# Recognizing a mixed surface on a staphylococcal replication initiator

A surface that mixes oily side chains, charges and exposed backbone asks a binder to bury hydrocarbon without stranding the polar groups beside it. The site studied here, on the Replication initiator A N-terminal domain-containing protein from Staphylococcus, posed that problem, with isoleucines lying among aspartates, glutamates and lysines. Nothing was tested at the bench: the structures and all effects on binding came from a model.

Target sequence: MGQPNTKHFVIDKILFEKEEYRSLSDGAKLTYGILDDYIKVAIDNKWIDQDGIYIWISSEQLGYILNKSNNTVSKIKKELEEVGLLKQKRVGRSQPNKLYIAEPTE

The starting binder was a 94-residue helical minibinder: SREELERKIIFNLRQMRQVARYSKDEDSSLEVFEILAENIVEVLREINMSFEEFAEKVKKEGESIEEYLEEFREYFPKGPFSRGVKKAIERLPQ

Here is the predicted structure of the unmutated complex.
Amino acid sequence: MGQPNTKHFVIDKILFEKEEYRSLSDGAKLTYGILDDYIKVAIDNKWIDQDGIYIWISSEQLGYILNKSNNTVSKIKKELEEVGLLKQKRVGRSQPNKLYIAEPTE
Amino acid sequence: SREELERKIIFNLRQMRQVARYSKDEDSSLEVFEILAENIVEVLREINMSFEEFAEKVKKEGESIEEYLEEFREYFPKGPFSRGVKKAIERLPQ
């Protein structure tokens, strides 16, 4: 399973500065930074379609990384979707959703 | 719907900014840039809208497409990405 090969991930300061992003929970901000770090993996695996670059990991994998339940991961994803930082697309039965993240707007 | 297609364009443009971090020195990053540009062109063609028309529309919504293109021009002033986007835009209906 592909994973980022770095010791760090970056949390964009704009998530704390722009009013529309300030409402995001700490978990959502952290999750965005973790997903952003996976963009390199997505590029290397050519995880891209007509909707854009996607990160293709399961809620269970994301929950393991975050040390959170699937319910918490689901709530975090909804927070990110609400502010336009995440889109999800269902692929099929027993398949993870495709996760499309976007650069925050200033 | 047309609105969904327009949101796809914006999302692809925002992703181009994300990929800019992975420098033009990596072939996979450049290939991904080209696919994102192609995705945008295909949607513009589908809704029969020129890039200029779309830029004006989203400017009213507080988003400037020219700003995204200006930022990418700074990173890739003479690279295949800039040339590919220009060619893709030239294929759009006027």

Its first helix ran past target residues Y100 to E103 and reached target D36, I39 and I43. Its second helix faced the target loop from K46 to I53. Each mutant was compared with the parent sequence, meaning the best design up to that point. All changes were made in the binder.

## The first helix and the scaffold behind it

S82G made predicted binding stronger, and the mutant became the parent sequence. Neither serine nor glycine at this loop position held a lasting contact with the target. Glycine can adopt backbone angles that other residues find costly, which may have suited the loop, but the contacts offered no explanation.

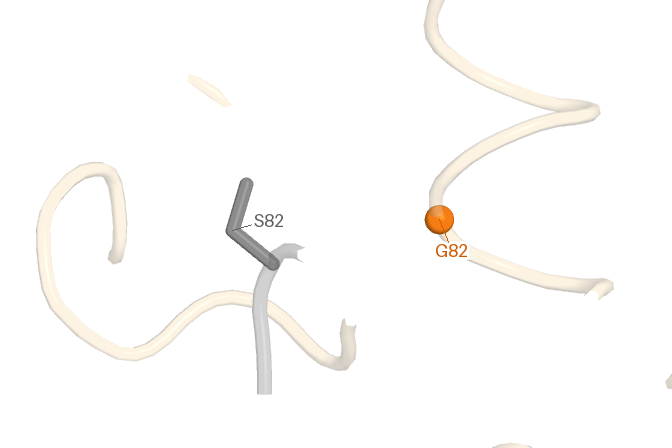
Binder change S82G, with the old binder laid onto the new pose and no target residue near enough to draw; close-ups show old side chains in gray, new ones in orange and target residues in blue. The close-ups each come from a single predicted structure, whose polar contacts are dashed; a bond that most other predictions lack is treated as absent in the text.

The pair R17K and E61K was expected to hurt and was dropped. Lysine lay against target E103 as arginine had, position 61 stayed clear of the target, and binder R14 even gained a hydrogen bond to the target's E103 backbone. The setback had no visible cause at the interface.

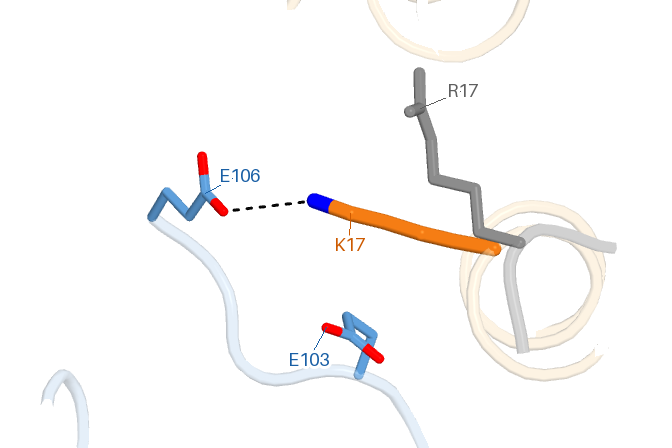
Binder change R17K, with target E103 and E106.

With Q18Y and V19I, predicted binding was far weaker, and neither was kept. In the parent, Q18 rested on target E103. Tyrosine instead hydrogen-bonded to target D36 and met I39 and I101, while the new isoleucine added target I53 to valine's contact with I43. However, binder R21 lost its salt bridge to target D36, and binder Y22 came off target I39 and K40. The larger side chains may have won their contacts by displacing their neighbors.

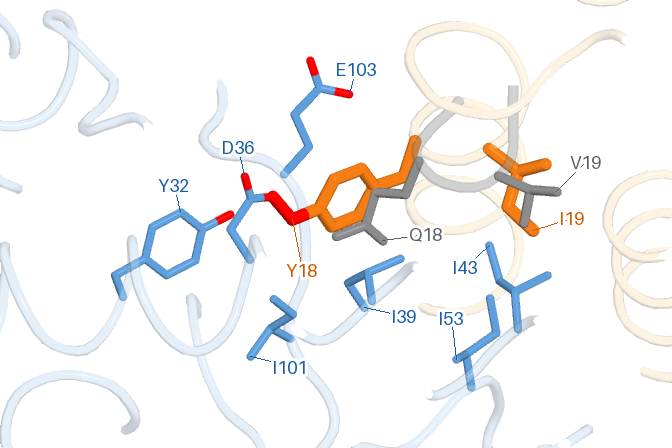
Binder changes Q18Y and V19I, with target residues including D36, I39, I43, I53 and I101.

Q18L together with V32I was expected to help, and both were carried forward. Leucine kept glutamine's contact with target E103 and added I39, I101 and A102, while binder R21 and Y22 retained the partners they had lost beside tyrosine. A medium-sized nonpolar side chain plausibly suited this largely oily recess. At position 32, isoleucine moved from valine's partners, target I43 and I53, to K46 and I48. The two contributions could not be separated.

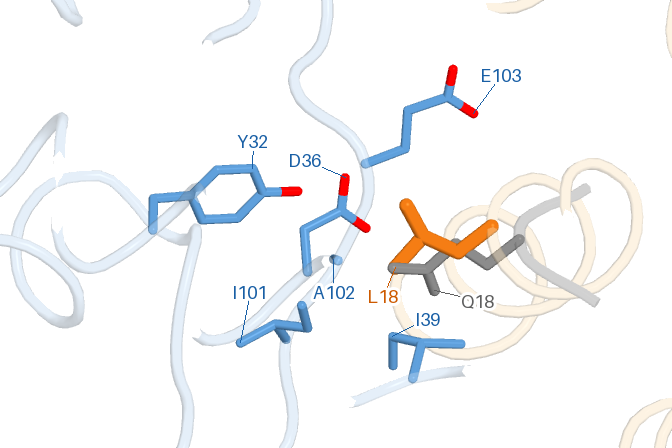
Binder change Q18L, with target Y32, D36, I39 and I101 to E103.

Predicted binding weakened with R14K and I35V, so the parent stood. Binder R14 had hydrogen-bonded to the backbone of target G84 and E103. Lysine bonded to target T105 instead, and binder R17 lost a salt bridge to target E103. Valine still reached target I48, as isoleucine had. Arginine's broad guanidinium group can span separate backbone carbonyls, so keeping only its charge may have been insufficient.

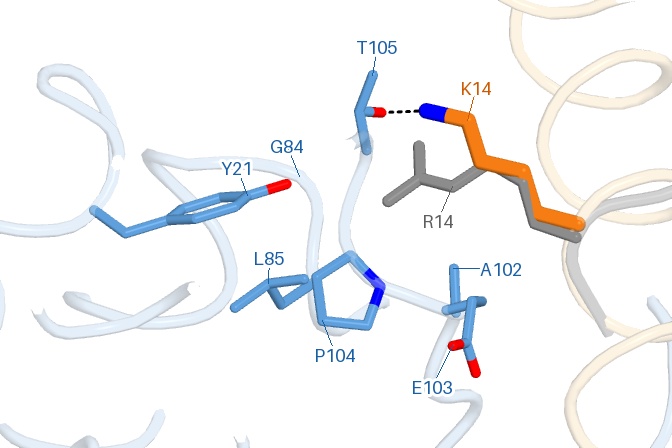
Binder change R14K, with target residues including G84, A102, E103 and T105.

A mutant carrying N12D, L18I, E61V and E63H was expected to hurt badly and was discarded. Isoleucine met the same target residues as leucine, and positions 61 and 63 only grazed the target's C-terminal end. The salt bridges from binder K8 to target D51 and from binder E26 to target K40 disappeared. Replacing N12 with aspartate put a negative charge near target D51, a possible source of repulsion, although no single change could be blamed.

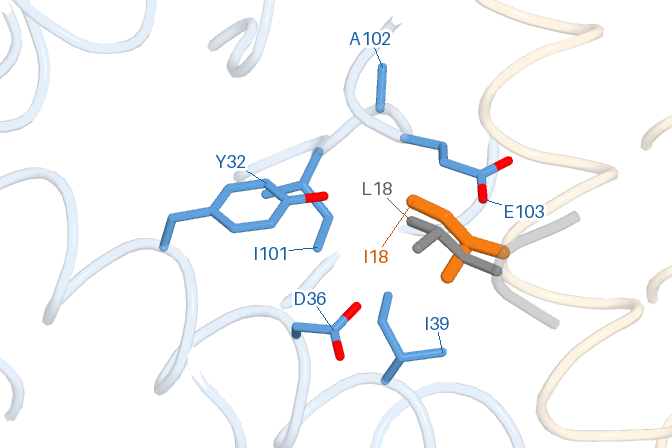
Binder change L18I, with target residues including I39, I101, A102 and E103.

## The second helix and positions away from the interface

The combination of E26N, S29A, L36F and V58A gave stronger predicted binding and became the parent sequence. Binder E26 had paired with target K40 but also sat near the like charge of target D44, and neutral asparagine removed both the attraction and the repulsion. Phenylalanine added target I53 to leucine's contacts with I48 and G52. Position 29 still only brushed target I43, and position 58 remained off the interface. Charge relief or fuller burial could have accounted for the gain.

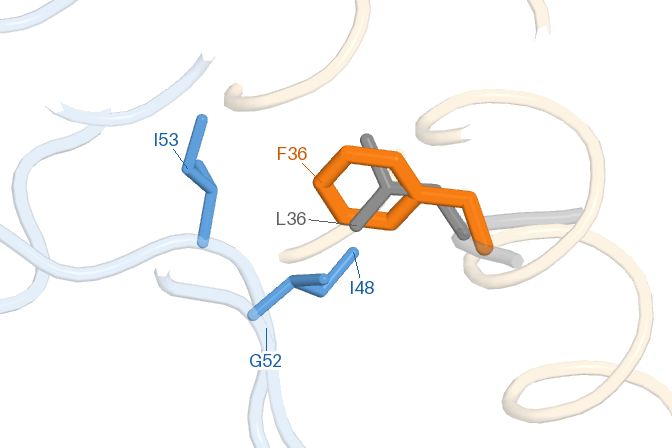
Binder change L36F, with target I48, G52 and I53.

L13F with P93L weakened predicted binding and was set aside. Neither position engaged the target before or afterward. Binder I32 lost a contact it had by then formed with target I43, while binder N26 gained a hydrogen bond to target D44, so any effect was presumably indirect.

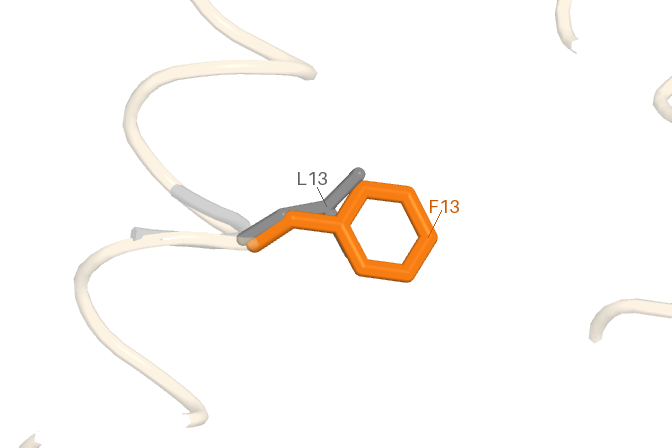
Binder change L13F, with no target residue close enough to draw.

V43I, made alone, was also expected to hurt and was not retained. This position on the second helix lay away from the target with either side chain. Even so, binder N12 lost its hydrogen bond to the backbone of target D51, R14 lost a backbone-to-backbone bond with target E103, and Q15 left target A102. One extra methylene group may have altered how the binder's helices sat together.

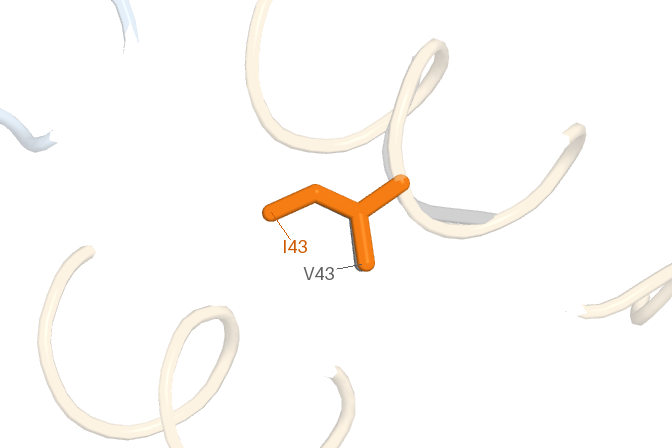
Binder change V43I, with no target residue within drawing range.

## The face toward the target's strands

Predicted binding fell sharply with F11L, and phenylalanine stayed. Its ring had covered target K87, Y100, I101 and A102, whereas leucine reached only A102. The hydrogen bonds from binder N12 to target D51 and from binder R14 to target G84 went too. Because this change came alone, it showed directly that the position mattered. The broad ring probably filled a space that leucine could not and steadied the polar contacts around it.

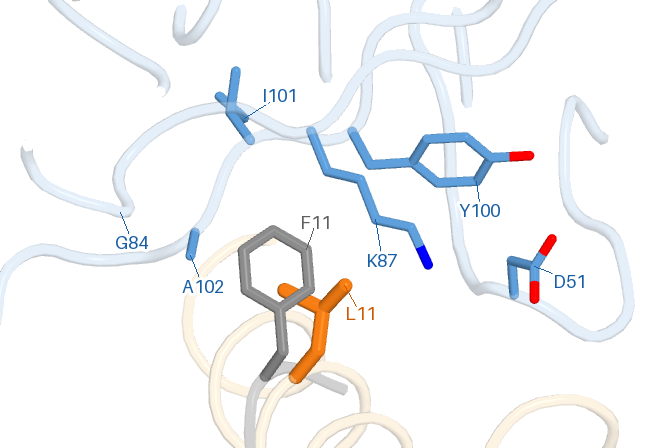
Binder change F11L, with target residues including K87, Y100, I101 and A102.

F11W, R14Y, R21M and I35T together made predicted binding far weaker, and all were rejected. The mutant could not be placed reliably on the target, so its contacts were unknown. It had enlarged the ring at position 11, removed the arginines that engaged the target's backbone and D36, and put a polar group where isoleucine had met target I48. Any of these might have contributed.

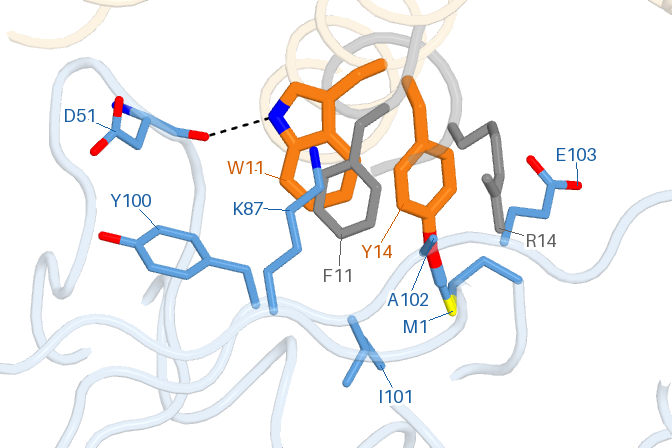
Binder changes R14Y and F11W, with target residues including K87 and Y100 to E103.

The mutant with R14M and I32Y was expected to bind more weakly and went no further. Methionine lay against target E103 but made none of arginine's hydrogen bonds. Tyrosine kept only target I48 from isoleucine's contacts with I43, K46 and I48. The binder also shifted, and its K8 let go of target Q50 and D51. As with lysine, the result was consistent with a need for arginine at position 14, though the accompanying change clouded that inference.

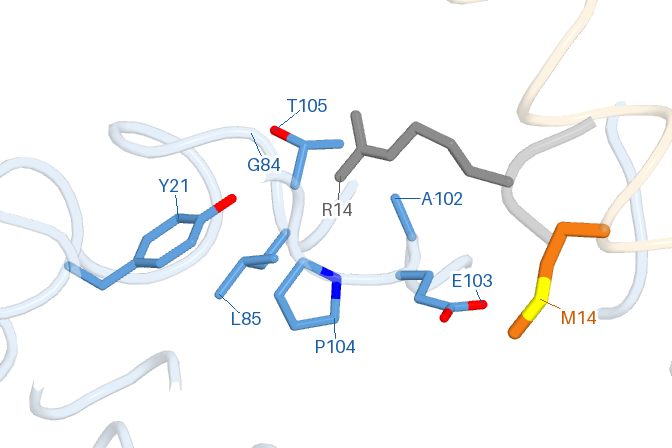
Binder change R14M, with target residues including G84, A102, E103 and T105.

## Around the target loop from K46 to I53

N12A, R17A, E31D and I32L were jointly expected to hurt, leaving the parent in place. The alanines gave up N12's hydrogen bond to the target's D51 backbone and R17's salt bridge to target E103. The shorter aspartate still paired with target K46 but no longer lay along it, and leucine held target I43 and I48 while losing K46. Several small losses may have added up.

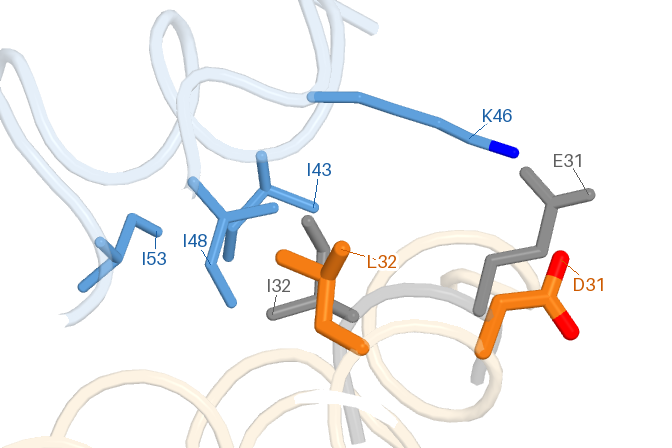
Binder changes I32L and E31D, with target I43, K46, I48 and I53.

I89V left predicted binding essentially unchanged and was not adopted. Neither side chain at this fifth-helix position engaged the target, and the scaffold apparently tolerated the smaller one.

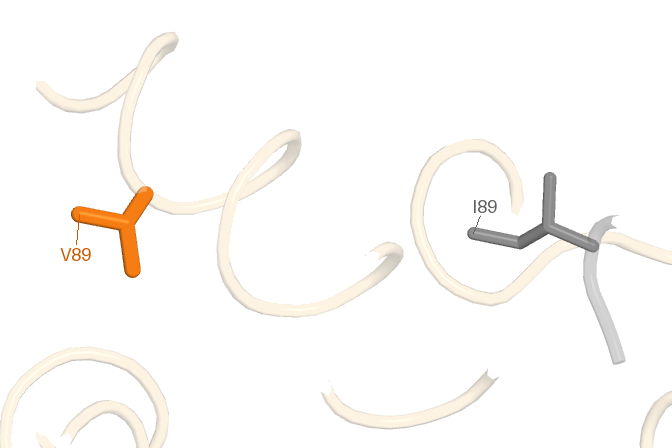
Binder change I89V, with the old binder laid onto the new pose and no target residue near enough to show.

N12L with F36L made little difference to predicted binding, so the parent was retained. Leucine at position 12 lost asparagine's bond to the target's D51 backbone. Leucine at position 36 kept target I48 and G52 but lost I53, which binder I32 picked up. Neither the asparagine nor the aromatic ring therefore appeared essential.

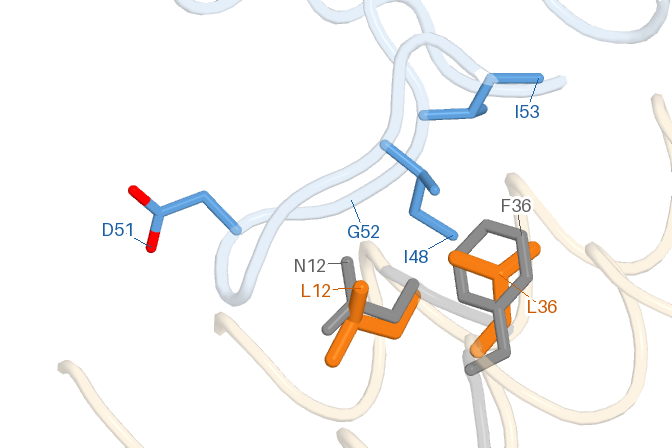
Binder changes F36L and N12L, with target I48, D51, G52 and I53.

Q15R and Y22T were expected to hurt severely and were abandoned. No trustworthy bound arrangement emerged. In the parent, Q15 had hydrogen-bonded to the backbone of both target I53 and I101, and Y22 had covered target I39, K40 and I43. Arginine may have been too long for glutamine's place, and threonine too small to replace the ring, but the changes were not tested separately.

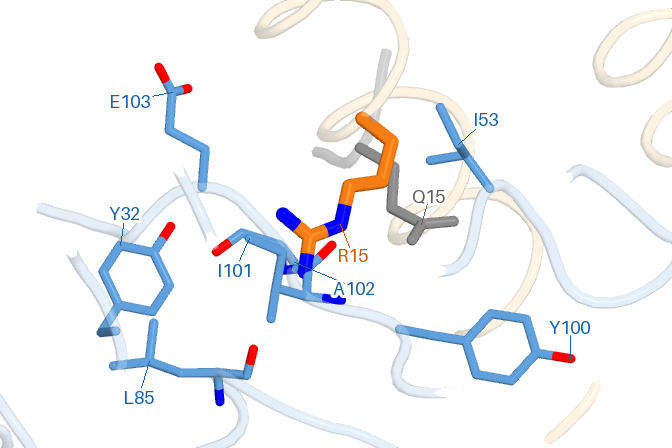
Binder change Q15R, with the mutant laid onto the earlier design's pose and target residues including I53, Y100 and I101.

Predicted binding grew stronger with F36L, E63V and Y75K, which gave a new parent sequence. Leucine again ceded target I53 to binder I32, and binder A29 settled against target I43. Position 63, previously clear of the target, now skimmed T105, and neighboring binder G62 formed a backbone-to-backbone hydrogen bond with target E106. Position 75 remained out of contact. Removing a glutamate near the target's acidic tail may have helped. The gain came despite the loss of the salt bridge between binder K8 and target D51.

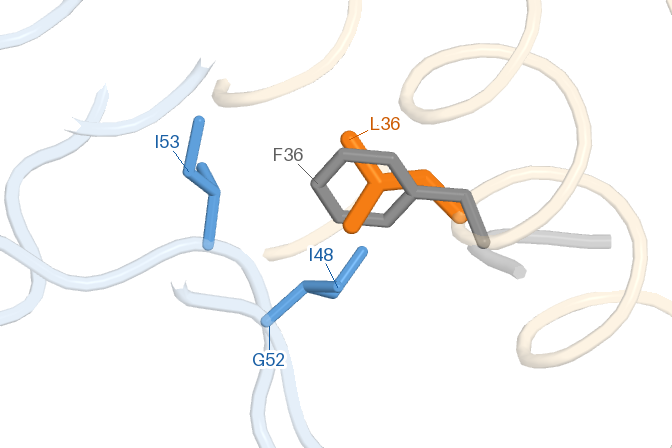
Binder change F36L, with target I48, G52 and I53.

S28K and N39L were expected to help, and both were kept. Serine had only grazed target I43 and K46, whereas lysine lay along target D44 and hydrogen-bonded to its backbone. A positive charge plausibly suited this acidic spot, although no salt bridge was seen. Leucine rested against target Q50, firming up what had become a glancing contact for asparagine. Either change could have supplied the gain.

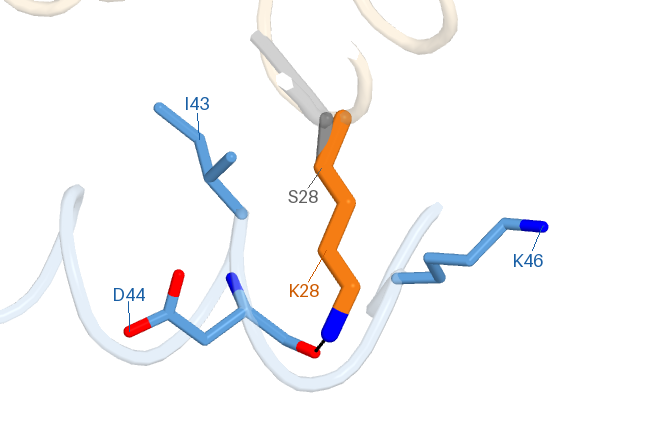
Binder change S28K, with target I43, D44 and K46.

## What the target asked of a binder

The mutant with S28K and N39L was the best design overall, with far stronger predicted binding than the start and a confidently modelled interface. It carried Q18L, E26N, S28K, S29A, V32I, N39L, V58A, E63V, Y75K and S82G, while position 36 had returned to leucine.

Final sequence: SREELERKIIFNLRQMRLVARYSKDNDKALEIFEILAELIVEVLREINMSFEEFAEKAKKEGVSIEEYLEEFREKFPKGPFGRGVKKAIERLPQ

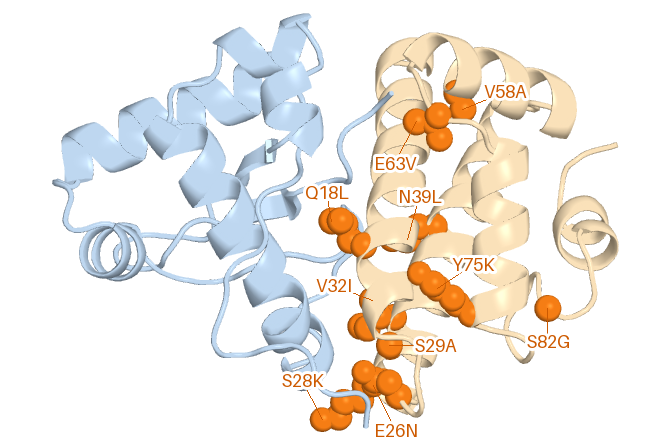
The whole final complex, with the target in pale blue, the binder in pale orange and side chains that differ from the start as orange spheres.

On the binder's first helix, the predictions favored phenylalanine at position 11 against target K87 and Y100 to A102, the clearest requirement from a single change. Evidence from combined changes supported arginine at 14 and glutamine at 15 for bonding to the target's backbone, leucine at 18 between target I39 and I101, arginine at 21 beside target D36, and tyrosine at 22 over target I39 to I43.

On the second helix, they favored aliphatic side chains at 32, 35 and 36 around target I48 and I53, with phenylalanine also tolerated at 36. The best design paired binder E31 with target K46, laid binder L39 against target Q50, and offered a neutral residue at 26 and lysine at 28 near target D44.

The predictions argued against shrinking the ring at 11 and, less firmly, against tyrosine at 18 or 32, replacing the backbone-binding residues at 14 and 15, and placing acidic groups beside target D44 or D51. Added bulk away from the interface also called for caution, since even V43I in the binder weakened predicted binding.